# Swapping residues in a minibinder against a YraN family protein

The target is a YraN family protein from an Actinomycetes bacterium.

Target sequence: MAREHLERLGYRLVARNHRTRLGEIDLIMRTDATLIFVEVKTRRSRYSDAPWDSLHEQKRRQVRRLASAFLSECRLSQSPRNLRFDAIGILLDCQGRLIRLDHIENAF

Starting minibinder sequence: QKLLEIFKSYDIDSLKSVEEFRRFISKLFSFYSPYKKEFQEFLSKYSGEELLTLFRILYILFQSAENEEDIKETLSNFFKYVRNLQ

Predicted structure:
Amino acid sequence: MAREHLERLGYRLVARNHRTRLGEIDLIMRTDATLIFVEVKTRRSRYSDAPWDSLHEQKRRQVRRLASAFLSECRLSQSPRNLRFDAIGILLDCQGRLIRLDHIENAF
Amino acid sequence: QKLLEIFKSYDIDSLKSVEEFRRFISKLFSFYSPYKKEFQEFLSKYSGEELLTLFRILYILFQSAENEEDIKETLSNFFKYVRNLQ
């Protein structure tokens, strides 16, 4: 769902569930100019709180560490001019149907 | 940390010339010499918008650095990235 949402907005997939020495990155997308690192959280409706009320400063550090590791380990066919760190929250009902998708640009 | 203070106090959006950028990088060298050669090579290899673009990437990666270990890790990874760009 998160990937398809971003592809509909015109972003291209670079990687998903990418492992670095420092940890795993849920989703990496891009435009010609921007490389976007995306944290994805999925919740069921019986956990009623919004998934993004728990975003913290500690996460800002970790996503940047993961991004630097990715850049050092992977060759990109086109150099980005900018980096962005987004969050996507997905709320599903008990049947797995989408209730809400929240896309927070520059969440970190 | 002197290096963190210099870097975080800088307004990257105000950078308009390679000359301002080169002066800023030279100031960083005076406080953190282990990467002096890498910075000198970086400054000599790239020019114009390429240099500003690469510095913007480095600046973004540093925004959450808390200590010298974060800085060393980030610089090591960044210069690996730069070397691969050819």

All structures here are computer models, and every effect on binding is predicted from them, not measured.

## E38G and L61T

In the starting design, the first reference, binder L61 rests against target A67, S68 and L83, while E38 makes no steady contact. What happens when they become threonine and glycine, respectively?

Result: The mutant is predicted to bind more weakly and is dropped. T61 keeps only target S68, and binder D70 loses its salt bridge to target R61. Lost nonpolar contact may be responsible, or glycine may loosen the binder's fourth helix.

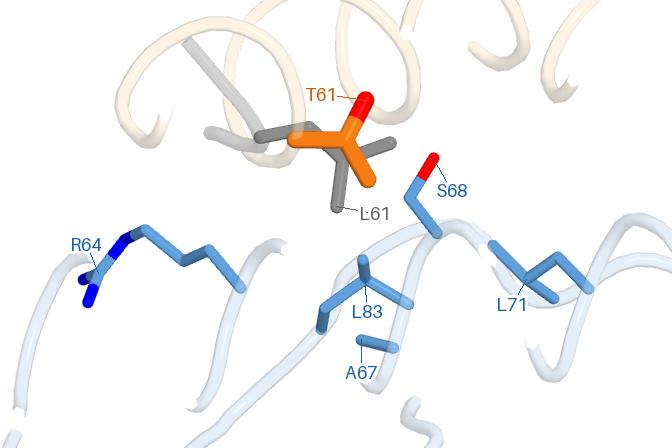
L61T near target A67, S68 and L83, with the old side chain gray, the new one orange and target residues blue. Dashes in these pictures mark polar contacts in a single prediction; the description keeps to bonds found in a majority of the models.

## R56K, Q63E, E73R and Y81L

Binder R56 grazes target R81 and N82, Q63 lies against target R64, E73 pairs with target R65, and Y81 meets target L71. How do these four swaps fare together?

Result: They are predicted to be severely damaging, and the reference stays. No reliable bound arrangement emerges, so contacts cannot explain the loss. One suspect is E73R, which puts a positive charge beside a target arginine.

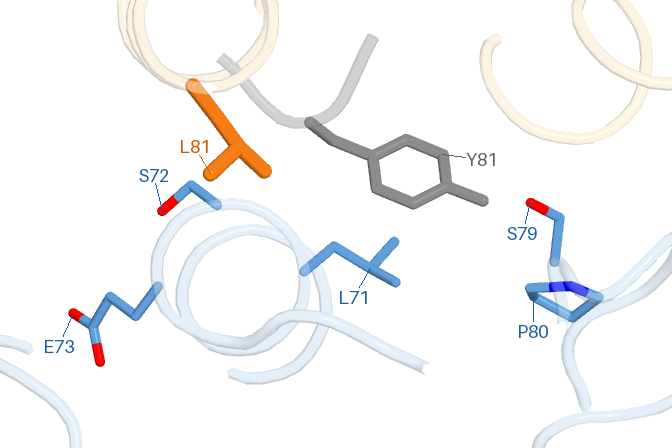
Y81L overlaid on the earlier design's pose, near target L71, S79 and P80.

## T53G and Q63E

Binder T53 and Q63, both in the fifth helix, lean on target R81 and R64, respectively. What comes of removing one side chain and making the other acidic?

Result: Predicted binding is about the same, and neither swap is kept. E63 forms a salt bridge with target R64, while G53 hardly reaches target R81. A gain and a loss may cancel, or both may matter little.

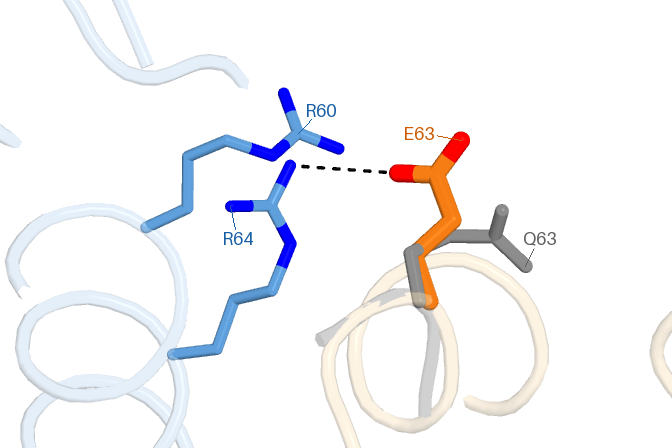
Q63E beside target R60 and R64.

## T53Y and R56W

Binder T53 touches target R81, and R56 skims target R81 and N82. How does this patch respond to large aromatic side chains?

Result: The pair is predicted to weaken binding greatly and is discarded. The model cannot place the binder with confidence. The rings may crowd this stretch of the target, though neither is tested alone.

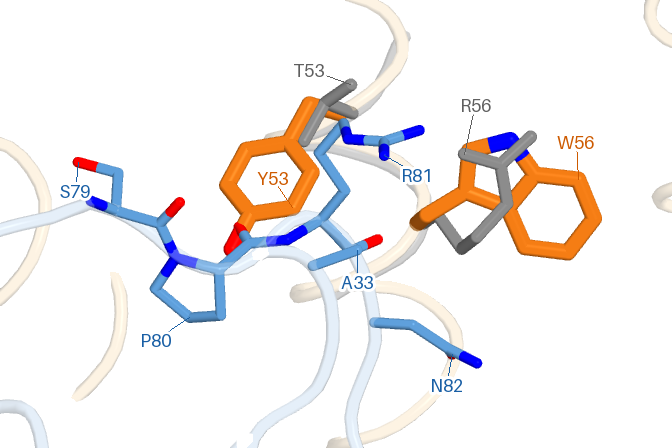
T53Y and R56W superimposed on the earlier pose, near target P80, R81 and N82.

## S9G and S64G

Binder S64 sits against target R60 and R61 and hydrogen-bonds to the R60 backbone; binder S9 has no lasting contact. What if both serines become glycine?

Result: This mutant is predicted to bind more tightly and becomes the reference. G64 only brushes target R60, R61 and R64, and the hydrogen bond is gone, so the contacts do not explain the gain. Glycine might ease the fit against the target helix, but S9G could also contribute.

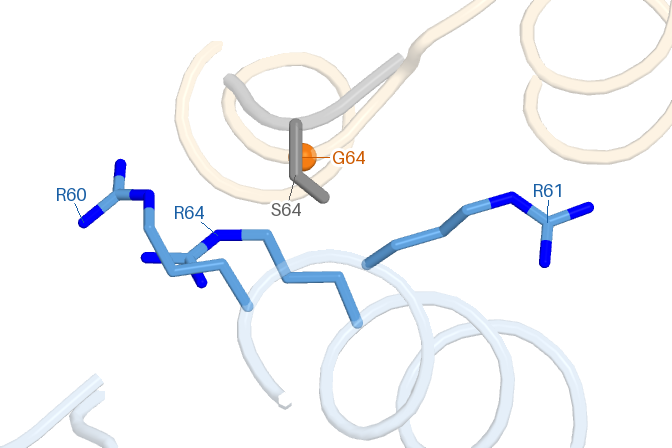
S64G beside target R60, R61 and R64.

## T53D, I57V, I60V and E73R

Binder T53 contacts target R81, I57 and I60 share target L83, and E73 pairs with target R65. I57 also meets target P80, and I60 has a backbone hydrogen bond with target R64. What follows from shortening both isoleucines and altering charges?

Result: Binding is predicted to weaken, leaving the reference in place. D53 still meets target R81 and both valines reach target L83, but V57 loses target P80. R73 sits near the like charge of target R65. Repulsion and thinner packing are both plausible causes.

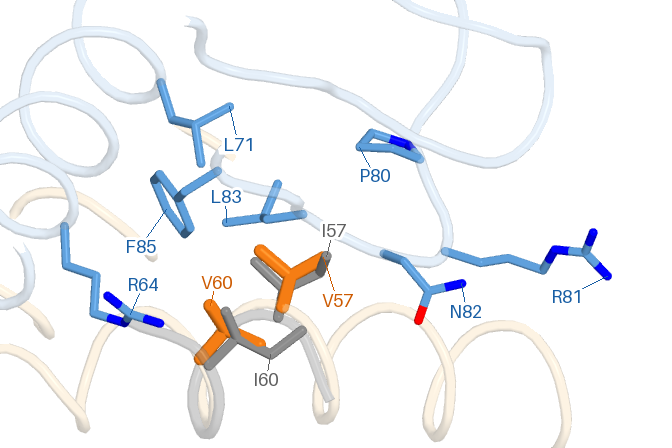
I57V and I60V near target P80, L83 and F85.

## L61N and Q63F

Binder L61 nestles against target A67, S68 and L83, while Q63 touches target R64. What does making the first polar and the second aromatic do?

Result: The swaps are predicted to be very damaging and are not kept. With no dependable bound model, the cause is uncertain. Asparagine's amide may be costly to bury against a largely nonpolar patch, or the ring may fit poorly.

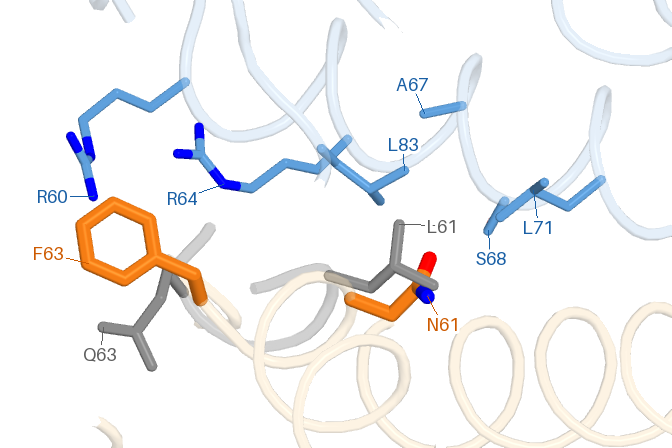
L61N and Q63F overlaid on the earlier pose, near target R64, A67, S68 and L83.

## I57Y and N77E

Binder I57 lies on target P80 and L83. Binder N77, in the sixth helix, hydrogen-bonds to target R21 and S68 and touches S72. How do tyrosine and glutamate compare?

Result: The mutant is predicted to bind far more weakly, so the reference holds. Y57 adds contacts with target L71 and N82 and a hydrogen bond to the P80 backbone, and E77 forms a salt bridge with target R21. However, binder L61 leaves target A67 and S68, suggesting that the larger residues disturb neighboring packing.

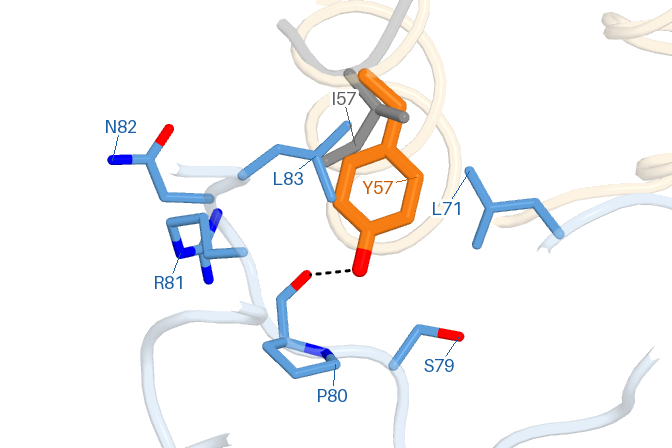
I57Y among target L71, P80, N82 and L83.

## K2S, K8Q, F62S and T74I

None of these four binder residues touches the target steadily. What effect does swapping them have?

Result: The set is predicted to be advantageous, and all four swaps join the reference. I74 just reaches target R65 and S68. Binder L61 gains target L71 and D70 forms a salt bridge with target R65, while some contacts with target R61 and R64 fade. The helices may settle differently, but no single swap can be credited.

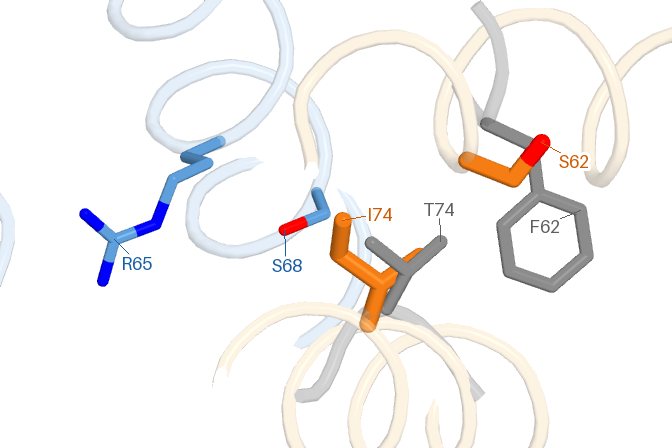
T74I and F62S, shown with target R65 and S68.

## G64W and E73Q

Binder G64 lightly touches target R61, R64 and R65, and binder E73 forms salt bridges with target R21 and R65. What happens when bulk is added at one site and charge removed at the other?

Result: The swaps are predicted to weaken binding sharply and are dropped. The binder shifts, with W64 against target E57, R60, R61 and R64 and Q73 out of steady contact. Tryptophan may wedge the helices apart just as a charged anchor is lost.

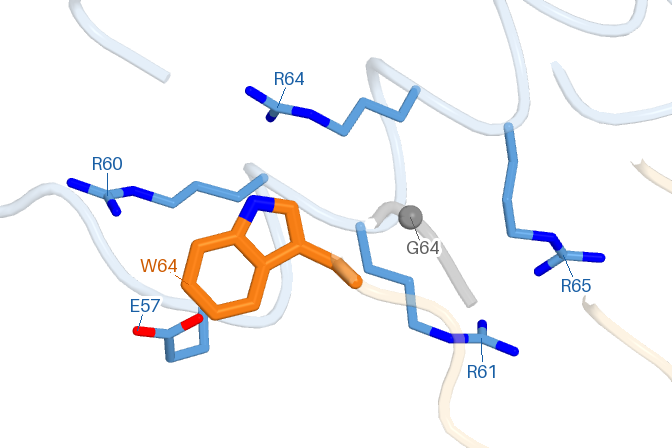
G64W near target E57, R60, R61 and R64.

## I57M and L61F

Binder I57 touches target P80 and L83, and L61 touches target A67, S68, L71 and L83. How do other hydrophobic residues fare here?

Result: Both are predicted to be tolerated, with no clear gain, and the reference is unchanged. F61 keeps leucine's partners, while M57 retains only target L83. This patch seems to accept different nonpolar shapes.

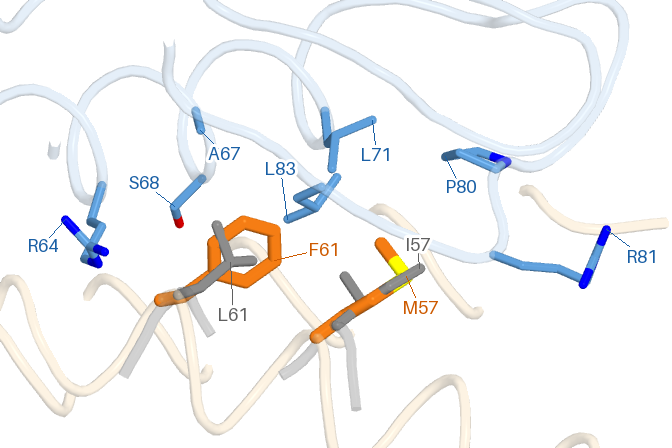
L61F and I57M near target A67, S68, L71 and L83.

## I57T and A65L

Binder I57 rests on target P80 and L83, while A65, in a binder loop, grazes target R61. What do threonine and leucine bring?

Result: Weaker binding is predicted, and neither swap carries forward. T57 keeps target L83 but loses P80, and L65 finds no steady partner. A smaller, more polar residue at 57 may cover this patch less well, though A65L could share the blame.

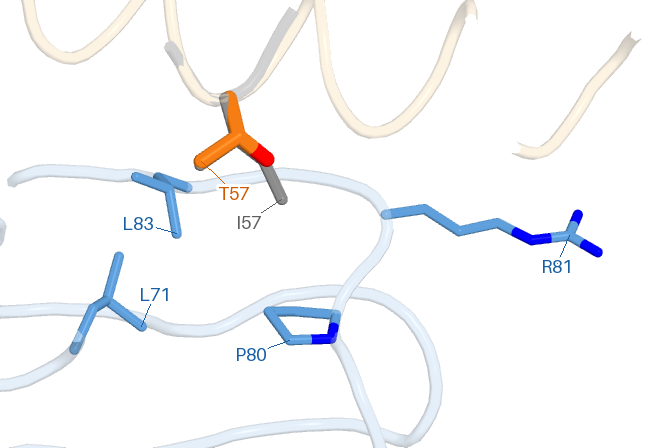
I57T beside target L71, P80 and L83.

## D70V and E73K

Binder D70 and E73 both form salt bridges with target R65, and E73 also pairs with target R21. What if one turns nonpolar and the other positive?

Result: The mutant is predicted to bind much more weakly and is set aside. The binder moves, and neither new residue holds a contact. The likely cause is lost charge complementarity with the target's arginines.

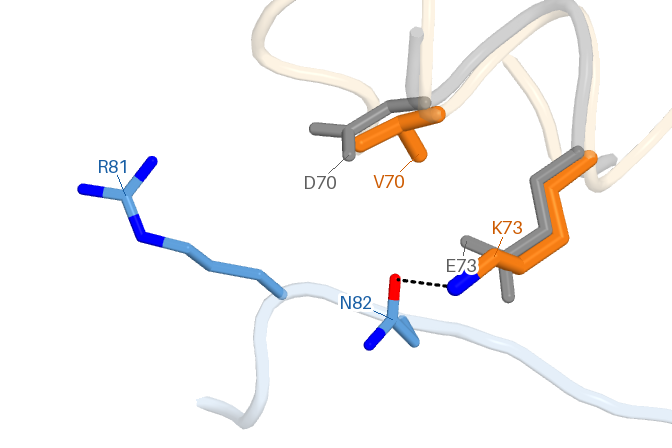
E73K and D70V near target R81 and N82, with the old binder superimposed on the new pose.

## R56K and Y81F

Binder R56 skims target R81 and N82, while binder Y81 touches target L71 and hydrogen-bonds to target S79. Do these conservative swaps matter?

Result: Predicted binding hardly changes, and the reference stays. K56 has no steady contact, and F81 lies against target L71 and P80. The tyrosine hydroxyl appears dispensable when the ring remains.

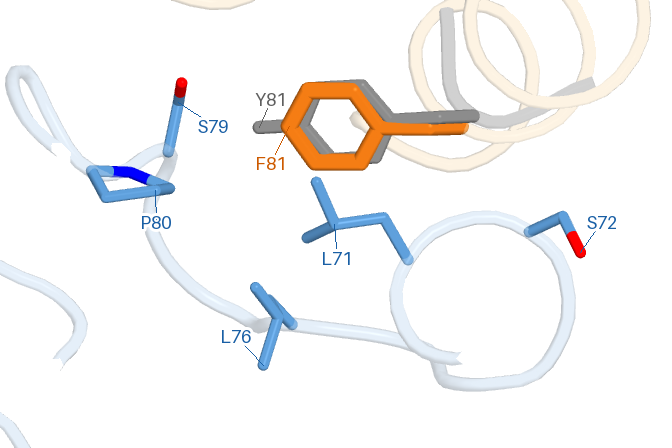
Y81F near target L71, S79 and P80.

## L61T and I71A

Binder L61 contacts target A67, S68, L71 and L83, whereas binder I71 has no steady target partner. How does L61T fare in this reference, paired with I71A?

Result: The pair is predicted to strengthen binding and enters the reference. T61 again keeps only target S68, but binder E66 gains a salt bridge with target R65, and R56 settles against target N82. Since L61T lost ground alongside E38G, its effect may depend on context, or its partner swaps may drive both outcomes.

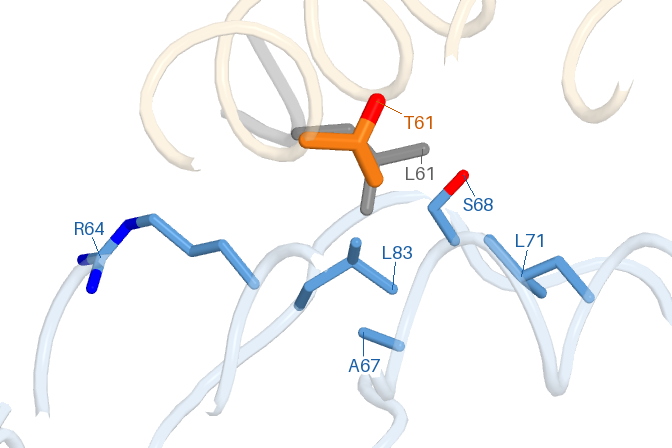
L61T beside target A67, S68, L71 and L83.

## F42M and Q63E

Binder F42 makes no lasting target contact, and Q63 now only brushes target R61 and R64. What do methionine and glutamate change?

Result: The swaps are predicted to be roughly neutral and are not adopted. E63 again forms a salt bridge with target R64, perhaps gaining little over the interactions both charges have with water.

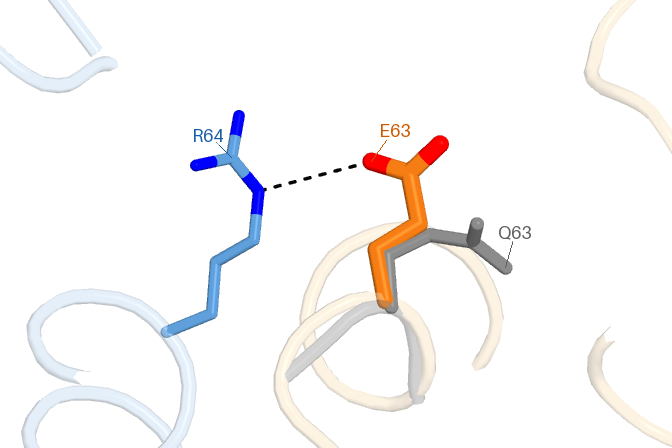
Q63E next to target R64.

## Y81E and Q86M

Binder Y81 leans on target L71, while the binder's terminal Q86 has no steady contact. What happens when they become glutamate and methionine?

Result: This mutant is predicted to bind far more weakly and is rejected. E81 still touches target L71 and M86 finds no partner, so the contacts reveal little. Replacing an aromatic ring with a charge beside leucine is the probable cost.

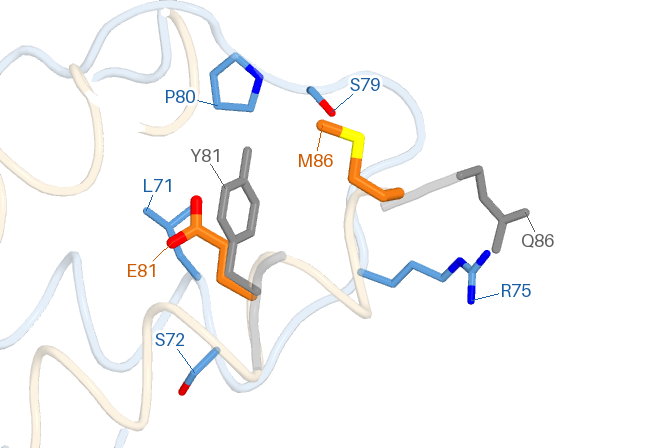
Y81E and Q86M, shown with target L71, R75, S79 and P80.

## The resulting design

The best design is the L61T and I71A mutant, which also carries K2S, K8Q, S9G, F62S, S64G and T74I. It is predicted to bind far more tightly than the start, with a confidently modelled interface.

Final sequence: QSLLEIFQGYDIDSLKSVEEFRRFISKLFSFYSPYKKEFQEFLSKYSGEELLTLFRILYITSQGAENEEDAKEILSNFFKYVRNLQ

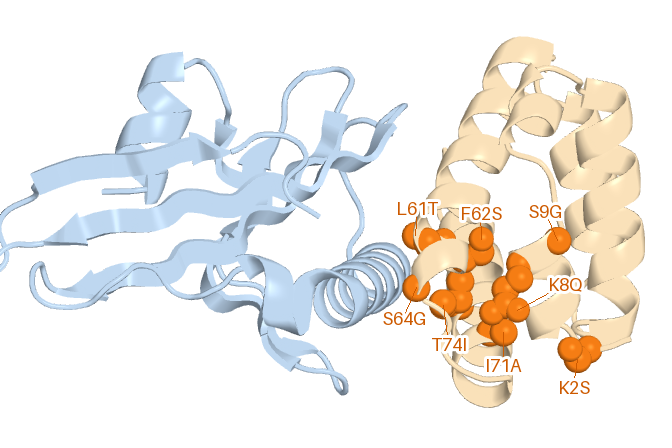
The final complex, with the target pale blue, the binder pale orange and side chains that differ from the start as orange spheres.

## What does this target want from a binder?

The predictions favor acidic residues facing the target's arginines: binder E66 pairs with target R61 and R65, D70 with target R65, and E73 with target R21. Another acid at binder position 63 adds no clear benefit.

They also favor nonpolar contact, with binder I60 on target L83 and F85 and an aromatic ring at binder position 81 on target L71. Binder N77 hydrogen-bonds to target S68 and S72, while T53 and R56 meet target R81 and N82. On the binder, isoleucine or methionine suits position 57 and glycine suits 64; position 61 accepts leucine, phenylalanine or, in some settings, threonine.

The predictions disfavor removing or reversing the binder's charges at 70 and 73, placing bulky aromatics at 53, 56, 57 or 64, shrinking 57, and putting an acid at 81. Because every mutant combines swaps, each of these preferences remains an inference.